# An antibody Fv against the acidic face of acyl carrier protein

The surface covered by this Fv, on an acyl carrier protein from Gammaproteobacteria, was a patchwork of short helices and loops, rich in aspartate and glutamate with a few hydrophobic side chains among them.

Target sequence: MNISKESIKKLVADVLGVSLDKIDDELAVGDIPEWDSLAHMRIFASLESELGVVLDIEQTLDVEDVEDIVDAVLSK

Starting Fv: VH: QITLKESGPTLVKPTQTLTLTCTFSGFSLGSAGRRMSWIRQPPGKALEWLASIHKSDKKFYNPSLKSRLTVTKDTSKNQVVLTMTNMDPVDTATYYCARSLGLYFAYWGQGTLVTVSS VL: DIQMTQSPSSLSTSVGDRVTITCRASQDVSIELAWYQQKPGKAPKLLIYDATSLMSGVASRFSGSGSGTDFTFTISSLQPEDVATYFCQQSRNLPYTFGQGTKLEIK

Predicted complex (target, then binder):
Amino acid sequence: MNISKESIKKLVADVLGVSLDKIDDELAVGDIPEWDSLAHMRIFASLESELGVVLDIEQTLDVEDVEDIVDAVLSK
Amino acid sequence: QITLKESGPTLVKPTQTLTLTCTFSGFSLGSAGRRMSWIRQPPGKALEWLASIHKSDKKFYNPSLKSRLTVTKDTSKNQVVLTMTNMDPVDTATYYCARSLGLYFAYWGQGTLVTVSS
Amino acid sequence: DIQMTQSPSSLSTSVGDRVTITCRASQDVSIELAWYQQKPGKAPKLLIYDATSLMSGVASRFSGSGSGTDFTFTISSLQPEDVATYFCQQSRNLPYTFGQGTKLEIK
């Protein structure tokens, strides 16, 4: 399984239903209407189902932007 | 331990510019996806969100006040600065800085009362 | 702007009573609603986020429910230290907006 920054950003774009070019490293929950609290939770569910990455509930509270997601996933 | 503290003048004359500084510790803006915000509360009234600044330097302003507000940061000093121009007596309020956790204001400073009068 | 309307504006009740406060949003805010406690002269304290989730270290007698436009905050058994003003805040749309609060007192 090749987990990369690019595959993580594609996953986020797909969950949010936006084009990949809107997925800046600094884009965070609440910055666009598509990225609301429910979408945020769906991102973490998708990380598990598609990439096999499980974050604790406490980790999800600290993970806010795309860079945070990438860092959390790649540190595994 | 996360702490936030507002500093600046407590008395401002109408038309003057208010500058408030929030000094924080226990976290760094440069190392986390954190959003720092300014919120005010006029005596006996509801809280009003003013501005937010993201670690990426993206800035968000309350549209009703946007022309009067500037928010900046100095990550080396752990400071966020609010500038509000053309102060009026209706702007008398306690001004808070806050750090967000997700979309909500989880950590607050003690607040500083700013009175605008002649 | 999304307006947040709280009810009641004040409430006086006894220790041990169940307290219920409501918050209505003028537009759908999904679950993006928080409840804060503010004691006189102090900064607000976040109690509940995402409508129902308790912040770490917050007593279990506090709870929240609702979604969309109608939200409820409950204290299951009022304690003396719960005397404060309580208010909601939506984070769905900018500007973030707050309810004007419910002042809770003990008889």

All structures and binding outcomes here came from computation, and none was measured. Binder residues carry H: or L: for the heavy or light chain and are numbered sequentially along each chain, without an antibody numbering scheme. Unprefixed residues belong to the target. Each trial was compared with the baseline, the best design up to that point.

## The heavy-chain loops over V29, L61 and the acidic stretch

Trial 1 combined H:R34K in CDR-H1 with H:G102L in CDR-H3, and came out far ahead in the prediction. The glycine had offered only a backbone hydrogen bond to E64, whereas the leucine lay against H40 and L61 and made a main-chain hydrogen bond with L61. H:K34 gave up the arginine's hydrogen bond to the D62 backbone and merely grazed D62 and E64. Next door, H:R35 lost a salt bridge to D31 and gained a backbone hydrogen bond to E64. Added hydrophobic burial was a plausible cause, although the trial could not separate the mutations. Both entered the baseline.

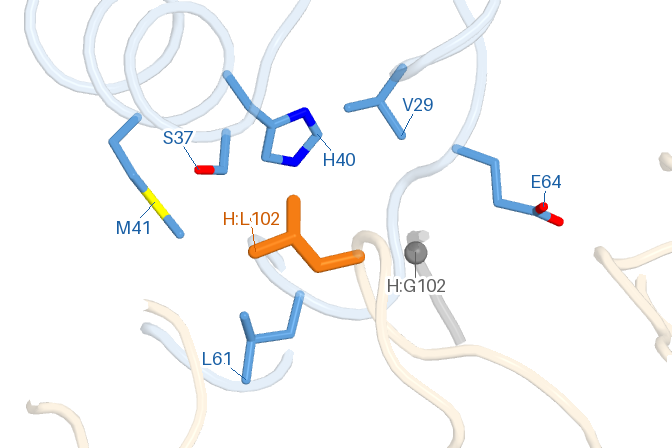
H:G102L among target V29, S37, H40, M41, L61 and E64, with the old side chain gray, the new one orange and target residues blue. Each close-up shows one of several predicted models, with close polar atoms joined by dashes; the text goes by what most predictions agree on, which may be fewer bonds.

Trial 2, H:L103W, was predicted to be harmful and was dropped. This CDR-H3 leucine had rested on V29. Tryptophan kept that contact, spread over G30, D36 and S37, and hydrogen-bonded to S37, while H:S56 lost touch with E26. The contacts did not readily explain the result, since the larger side chain reached more of the target.

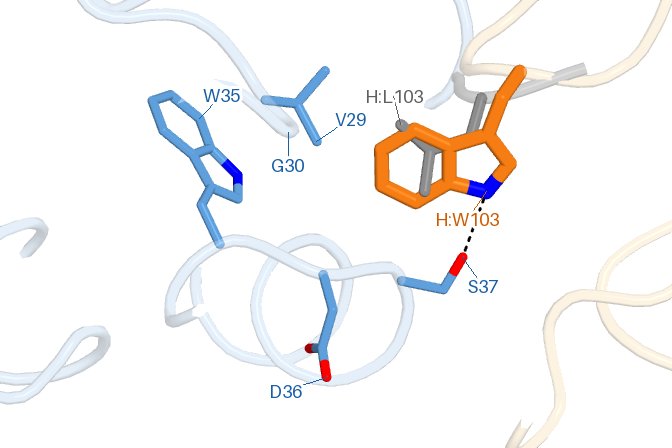
H:L103W beside target V29, G30, W35, D36 and S37.

In trial 3, the CDR-H2 pair H:K55D and H:S56N came out behind in the prediction. H:K55 had formed salt bridges with D65, E67 and D68, and the aspartate found no lasting partner. H:N56 stayed against E26 and added a hydrogen bond to its backbone. The likelier culprit was the short, negative side chain facing a cluster of carboxylates, though neither mutation was tested alone.

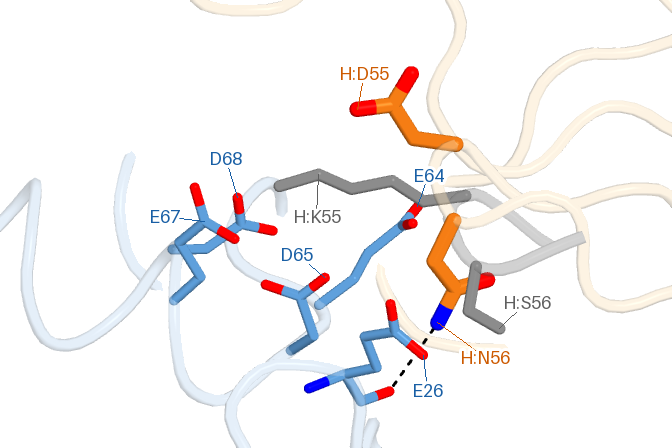
H:K55D and H:S56N with target E26, E64, D65, E67 and D68.

## CDR-H1 and its neighbours around V29 and E64

Trial 4 paired H:R35H with L:E32N and fell far behind in the prediction. The arginine had spanned two target loops, lying against V29 and hydrogen-bonding to its backbone while holding E64 through a salt bridge and a backbone hydrogen bond. Histidine managed only a hydrogen bond to E64, and H:L102 lost its main-chain bond with L61. In CDR-L1, the asparagine removed a negative charge near D36 and hydrogen-bonded to D36 and S37. That looked chemically reasonable, so suspicion fell mainly on the lost arginine.

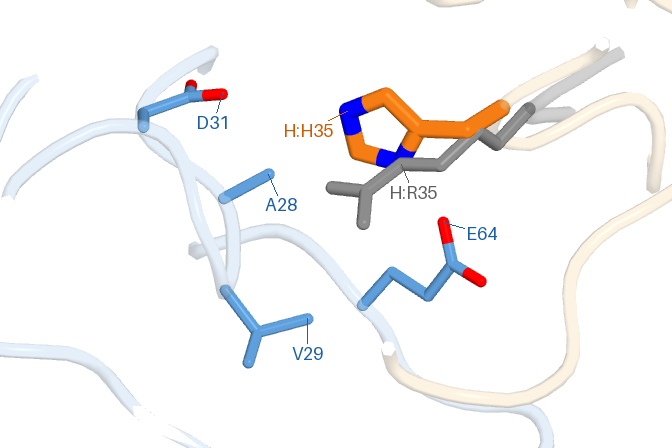
H:R35H near target A28, V29, D31 and E64.

For trial 5, H:L102G and L:R92K together were predicted to be very harmful. The CDR-L3 lysine preserved the salt bridge to D36. Returning to glycine, however, removed the packing against H40 and L61 and exchanged the main-chain bond with L61 for one to E64. This mirrored trial 1 and strengthened the case for leucine, again without isolating it.

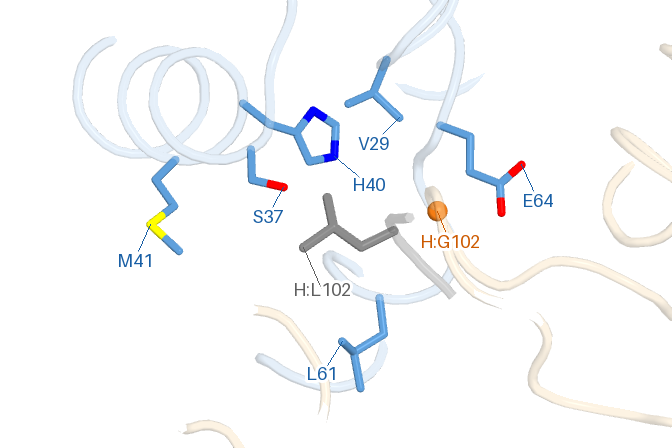
H:L102G with target H40, L61, E64 and nearby residues.

Trial 6 made H:R35Y alone, which came out behind in the prediction. Tyrosine hydrogen-bonded to D31 but gave up the arginine's hold on V29 and E64. The salt bridges from H:K55 to D68 and from H:R99 to D62 also went. Both H:K34 and the H:L102 backbone picked up E64, which may have cushioned the loss.

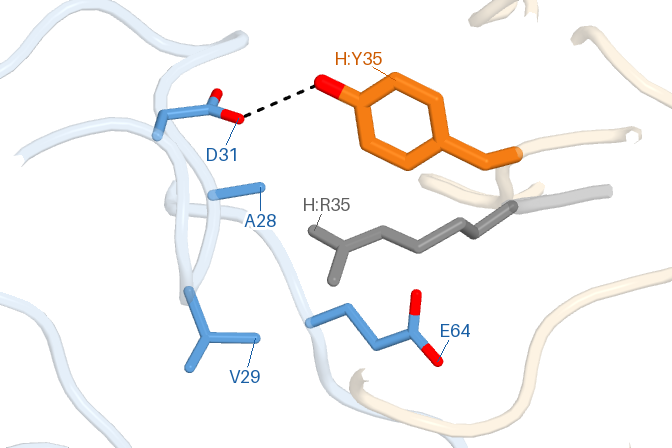
H:R35Y alongside target A28, V29, D31 and E64.

With H:R35I, trial 7 landed far behind in the prediction. Isoleucine kept the backbone hydrogen bond to E64 and leaned on that residue, but lost the salt bridge and all contact with V29. Nothing else shifted, suggesting that this site needed the reach and polar tip of arginine, which a short, branched hydrocarbon lacks.

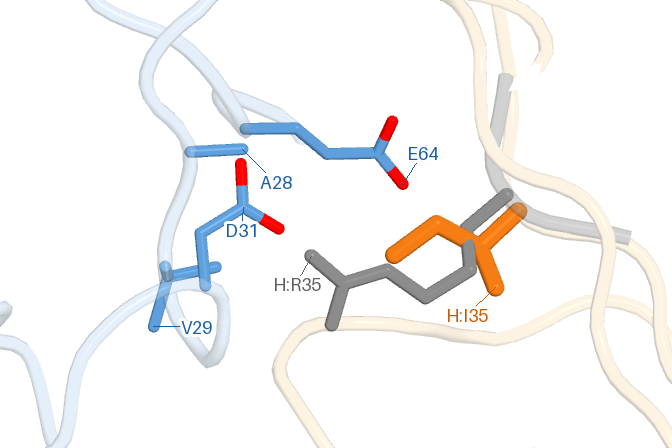
H:R35I facing target A28, V29, D31 and E64.

Trial 8 introduced H:L29P in CDR-H1; it was predicted to be helpful and joined the baseline. Neither leucine nor proline made a persistent contact with the target. Elsewhere, H:S31 gained a hydrogen bond to D62, and H:K55 a backbone hydrogen bond to E64. Proline restricts the main chain, so it may have acted indirectly by settling the loop in a more suitable shape.

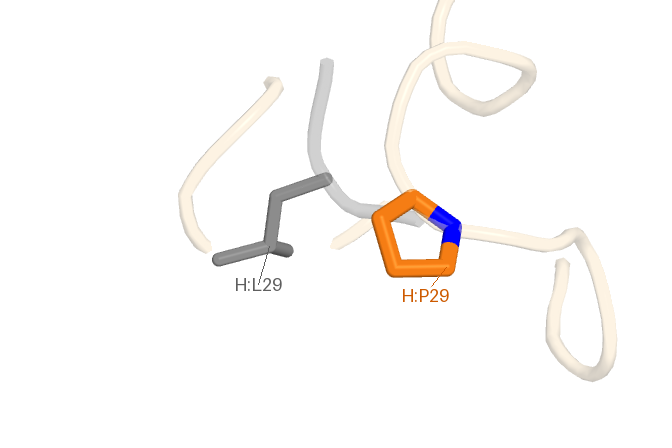
H:L29P, with the old binder laid onto the new pose and no target residue close enough to draw.

## The acidic rim at D31 and from D62 to D68

Trial 9 brought together H:H54Q and H:Y104M and finished about level in the prediction, so neither was kept. The CDR-H2 histidine had only brushed D31 and E64, and glutamine made a hydrogen bond to D31. In CDR-H3, methionine lost the tyrosine's faint contact with S37, while H:L103 reached G30. Either both positions were tolerant or their effects cancelled.

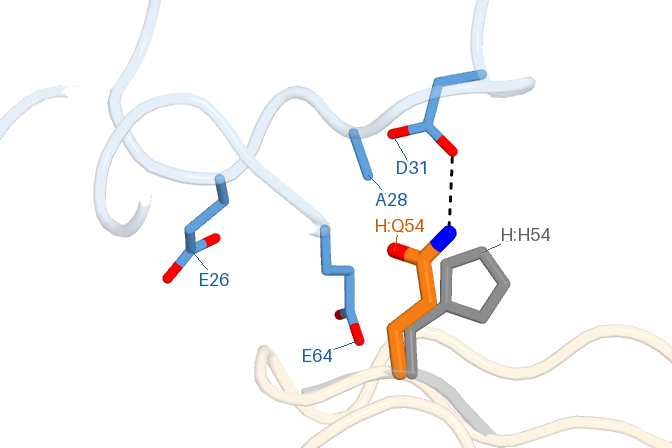
H:H54Q near target E26, A28, D31 and E64.

The mutations of trial 10, H:K55Y and H:L101M, were predicted to be harmful. Tyrosine retained none of the lysine's bonds to E64, D65, E67 and D68. Methionine still covered L61 but no longer D62, and the H:S31 bond to D62 disappeared. As in trial 3, disengaging from the acidic cluster was a plausible cost, with the second mutation possibly sharing the blame.

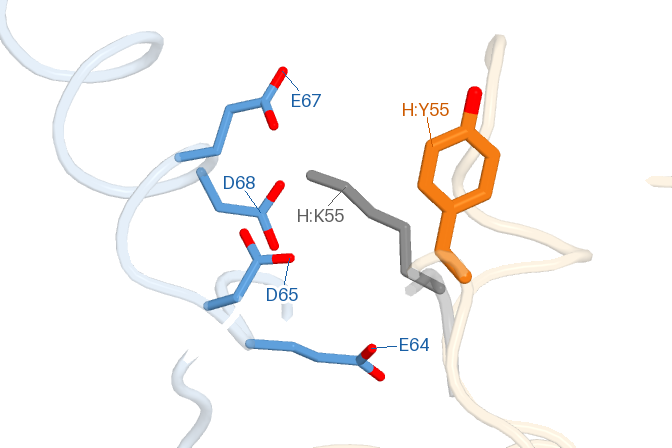
H:K55Y opposite target E64, D65, E67 and D68.

In trial 11, H:K55Q was predicted to be harmless but brought no gain, and the baseline kept lysine. Glutamine preserved the backbone bond to E64 and replaced the salt bridges with hydrogen bonds to D65 and D68. A positive charge therefore seemed dispensable here, provided that a flexible side chain could donate hydrogen bonds to the carboxylates. Neither aspartate nor tyrosine had done so.

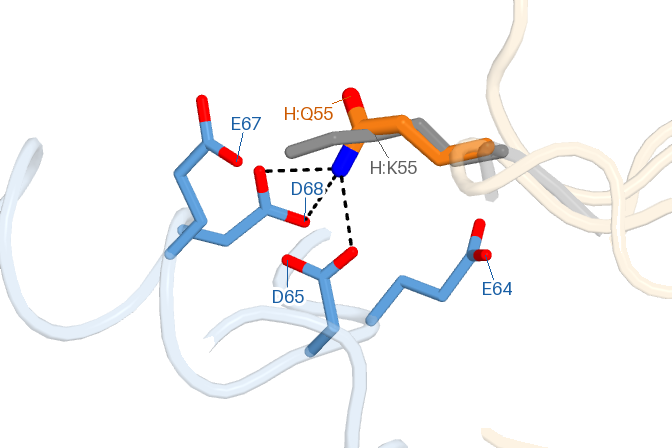
H:K55Q with target E64, D65, E67 and D68.

Trial 12, H:S31R, left the prediction essentially unchanged and was not carried forward. The serine's hydrogen bond to D62 became a salt bridge with some packing. Since H:K34 and H:R99 already paired with D62, another cation may have had little to add.

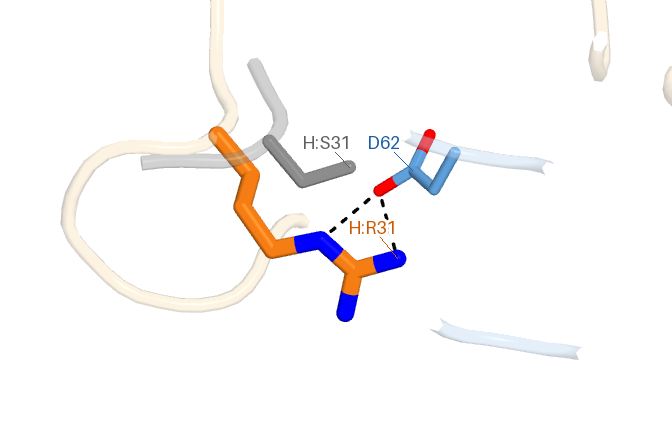
H:S31R beside target D62.

## The light chain at S37 and L61, and the adjoining heavy-chain contacts

Trial 13 combined H:R35N with L:E32K and came out far behind in the prediction. Asparagine lost the bond to the V29 backbone and scarcely reached E64, and H:L103 also let go of V29. The lysine removed the like-charge pairing with D36 and stayed on S37, but formed no salt bridge, while L:R92 lost its own to D36. Any benefit from reversing the charge could not be separated from the loss of the arginine.

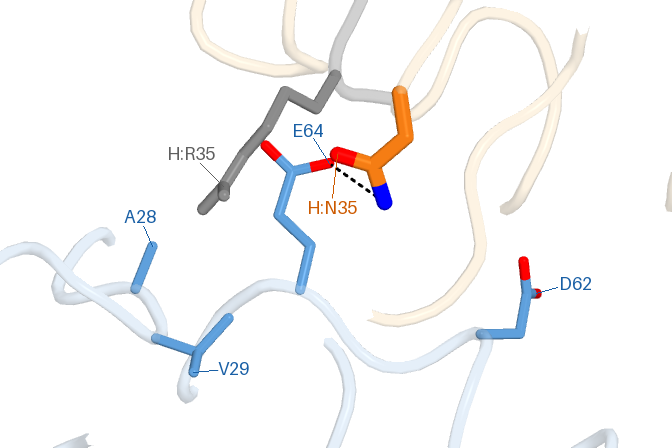
H:R35N among target A28, V29, D62 and E64.

Trial 14 placed L:D50Y in CDR-L2, a mutation predicted to be very harmful. The aspartate had hydrogen-bonded to S37, whereas tyrosine simply lay against S37 and M41. On the heavy chain, H:K34 lost its salt bridge to D62 and H:K55 its backbone bond to E64. A compact acceptor apparently suited S37, and the bulky ring may have disturbed the wider fit.

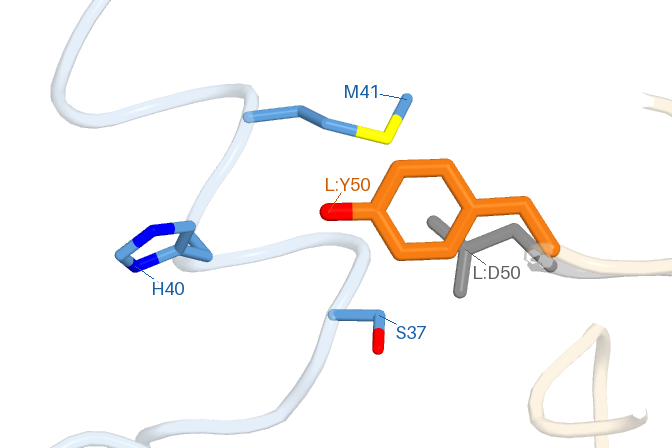
L:D50Y next to target S37, H40 and M41.

In trial 15, H:K58M with H:L101R trailed the baseline in the prediction. Methionine abandoned the salt bridge from CDR-H2 to D31, although H:R35 took up that partner. The new arginine stayed on L61 and paired with D62, but H:S31 lost its hydrogen bond and H:K34 its salt bridge to the same aspartate. The new ion pair thus seemed to displace existing interactions, though either mutation could have caused the decline.

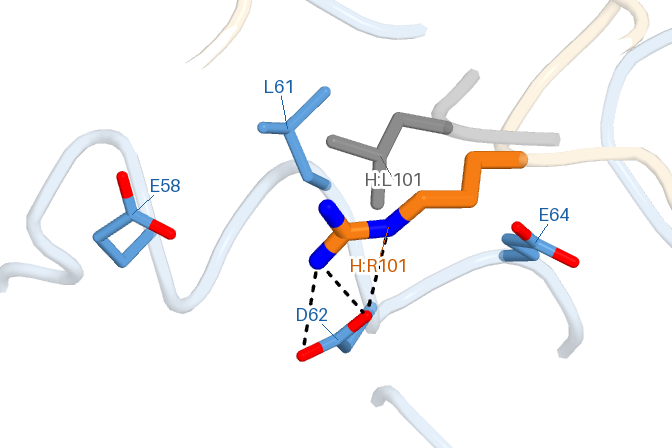
H:L101R near target E58, L61, D62 and E64.

Trial 16, H:R35E together with L:Y49I, was predicted to be strongly harmful. Glutamate kept the backbone bond to E64 but set a negative charge beside it and lost the bond to V29. Isoleucine, at a framework position, still touched L61 as the tyrosine had. The bonds from H:S31 to D62 and from H:K55 to E64 also went. Repulsion was an obvious suspect, but removing the aromatic ring may have mattered too.

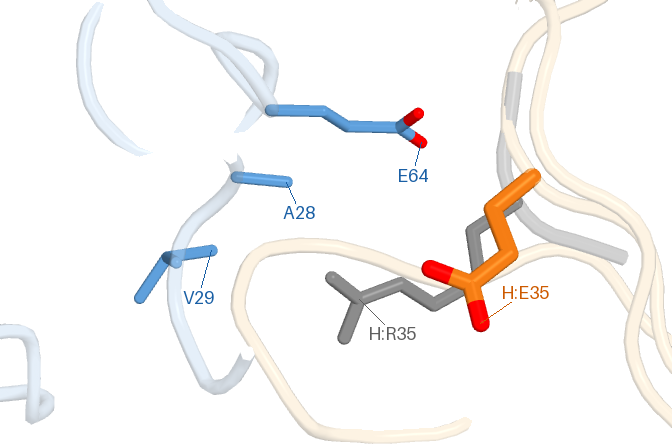
H:R35E with target A28, V29 and E64.

L:Y49N alone, in trial 17, came out far behind in the prediction. The small polar side chain no longer reached L61, and the heavy chain lost bonds from H:S31 and H:K34 to D62 and from H:R35 to E64. The framework tyrosine appeared to be a working part of the interface, covering L61 together with the CDR-H3 leucines.

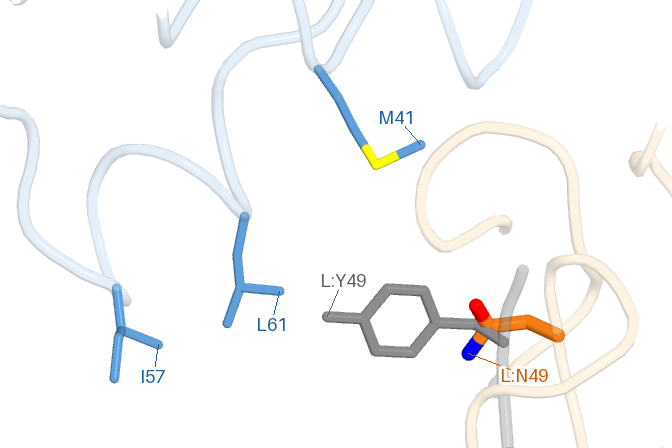
L:Y49N beside target M41, I57 and L61.

Trial 18 made H:K34W, which was predicted to be very harmful. In this baseline, the lysine hydrogen-bonded to the D62 backbone, formed salt bridges with D62 and D68, and lay along E64. Tryptophan held no stable contact, and H:S31, H:R35 and H:K55 lost hydrogen bonds to D62 or E64. A slender cation probably fitted among these carboxylates in a way that a broad, neutral ring could not.

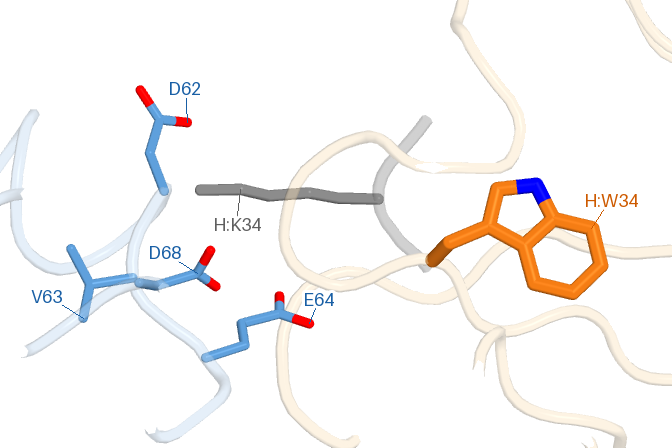
H:K34W facing target D62, V63, E64 and D68.

## The interface as a whole

The best design was that of trial 8, carrying H:L29P, H:R34K and H:G102L. It came out far ahead of the start in the prediction, with a confidently modelled interface.

Final Fv: VH: QITLKESGPTLVKPTQTLTLTCTFSGFSPGSAGKRMSWIRQPPGKALEWLASIHKSDKKFYNPSLKSRLTVTKDTSKNQVVLTMTNMDPVDTATYYCARSLLLYFAYWGQGTLVTVSS VL: DIQMTQSPSSLSTSVGDRVTITCRASQDVSIELAWYQQKPGKAPKLLIYDATSLMSGVASRFSGSGSGTDFTFTISSLQPEDVATYFCQQSRNLPYTFGQGTKLEIK

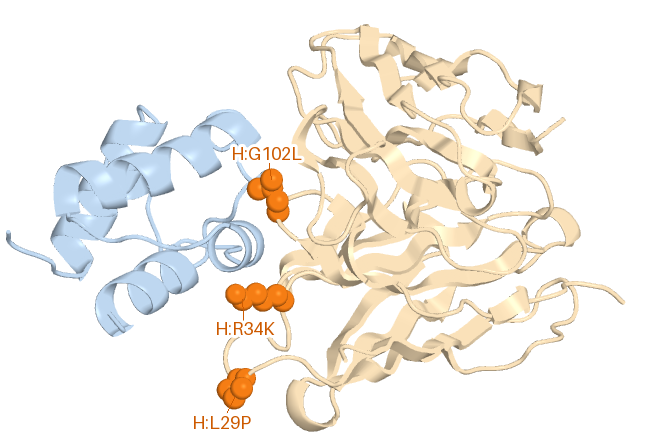
The final complex, with the target pale blue, the binder pale orange and the side chains that differ from the start as orange spheres.

The predictions favored a binder that covered the target's few hydrophobic residues and surrounded them with partners for its acids. Leucines at H:101 and H:102 and the aromatic L:Y49 covered L61, with H:L102 also reaching H40, while H:103 did better on V29 as leucine than as tryptophan.

Among the polar positions, they favored lysine at H:34 for D62 and D68, and a flexible donor, lysine or glutamine, at H:55 for D65 and D68. At H:35 they favored arginine, the only residue tried there that bonded to the V29 backbone. The small acceptor L:D50 suited S37, and proline at H:29 helped without touching the target.

The changes to avoid, by these predictions, were replacing H:R35, putting bulky aromatics at H:34, H:103 or L:50, and uncovering L61. Acids facing the stretch from E64 to D68 also looked unfavorable, though they were tried only in paired mutations. An added hydrogen bond or salt bridge to an already partnered carboxylate brought no evident predicted gain.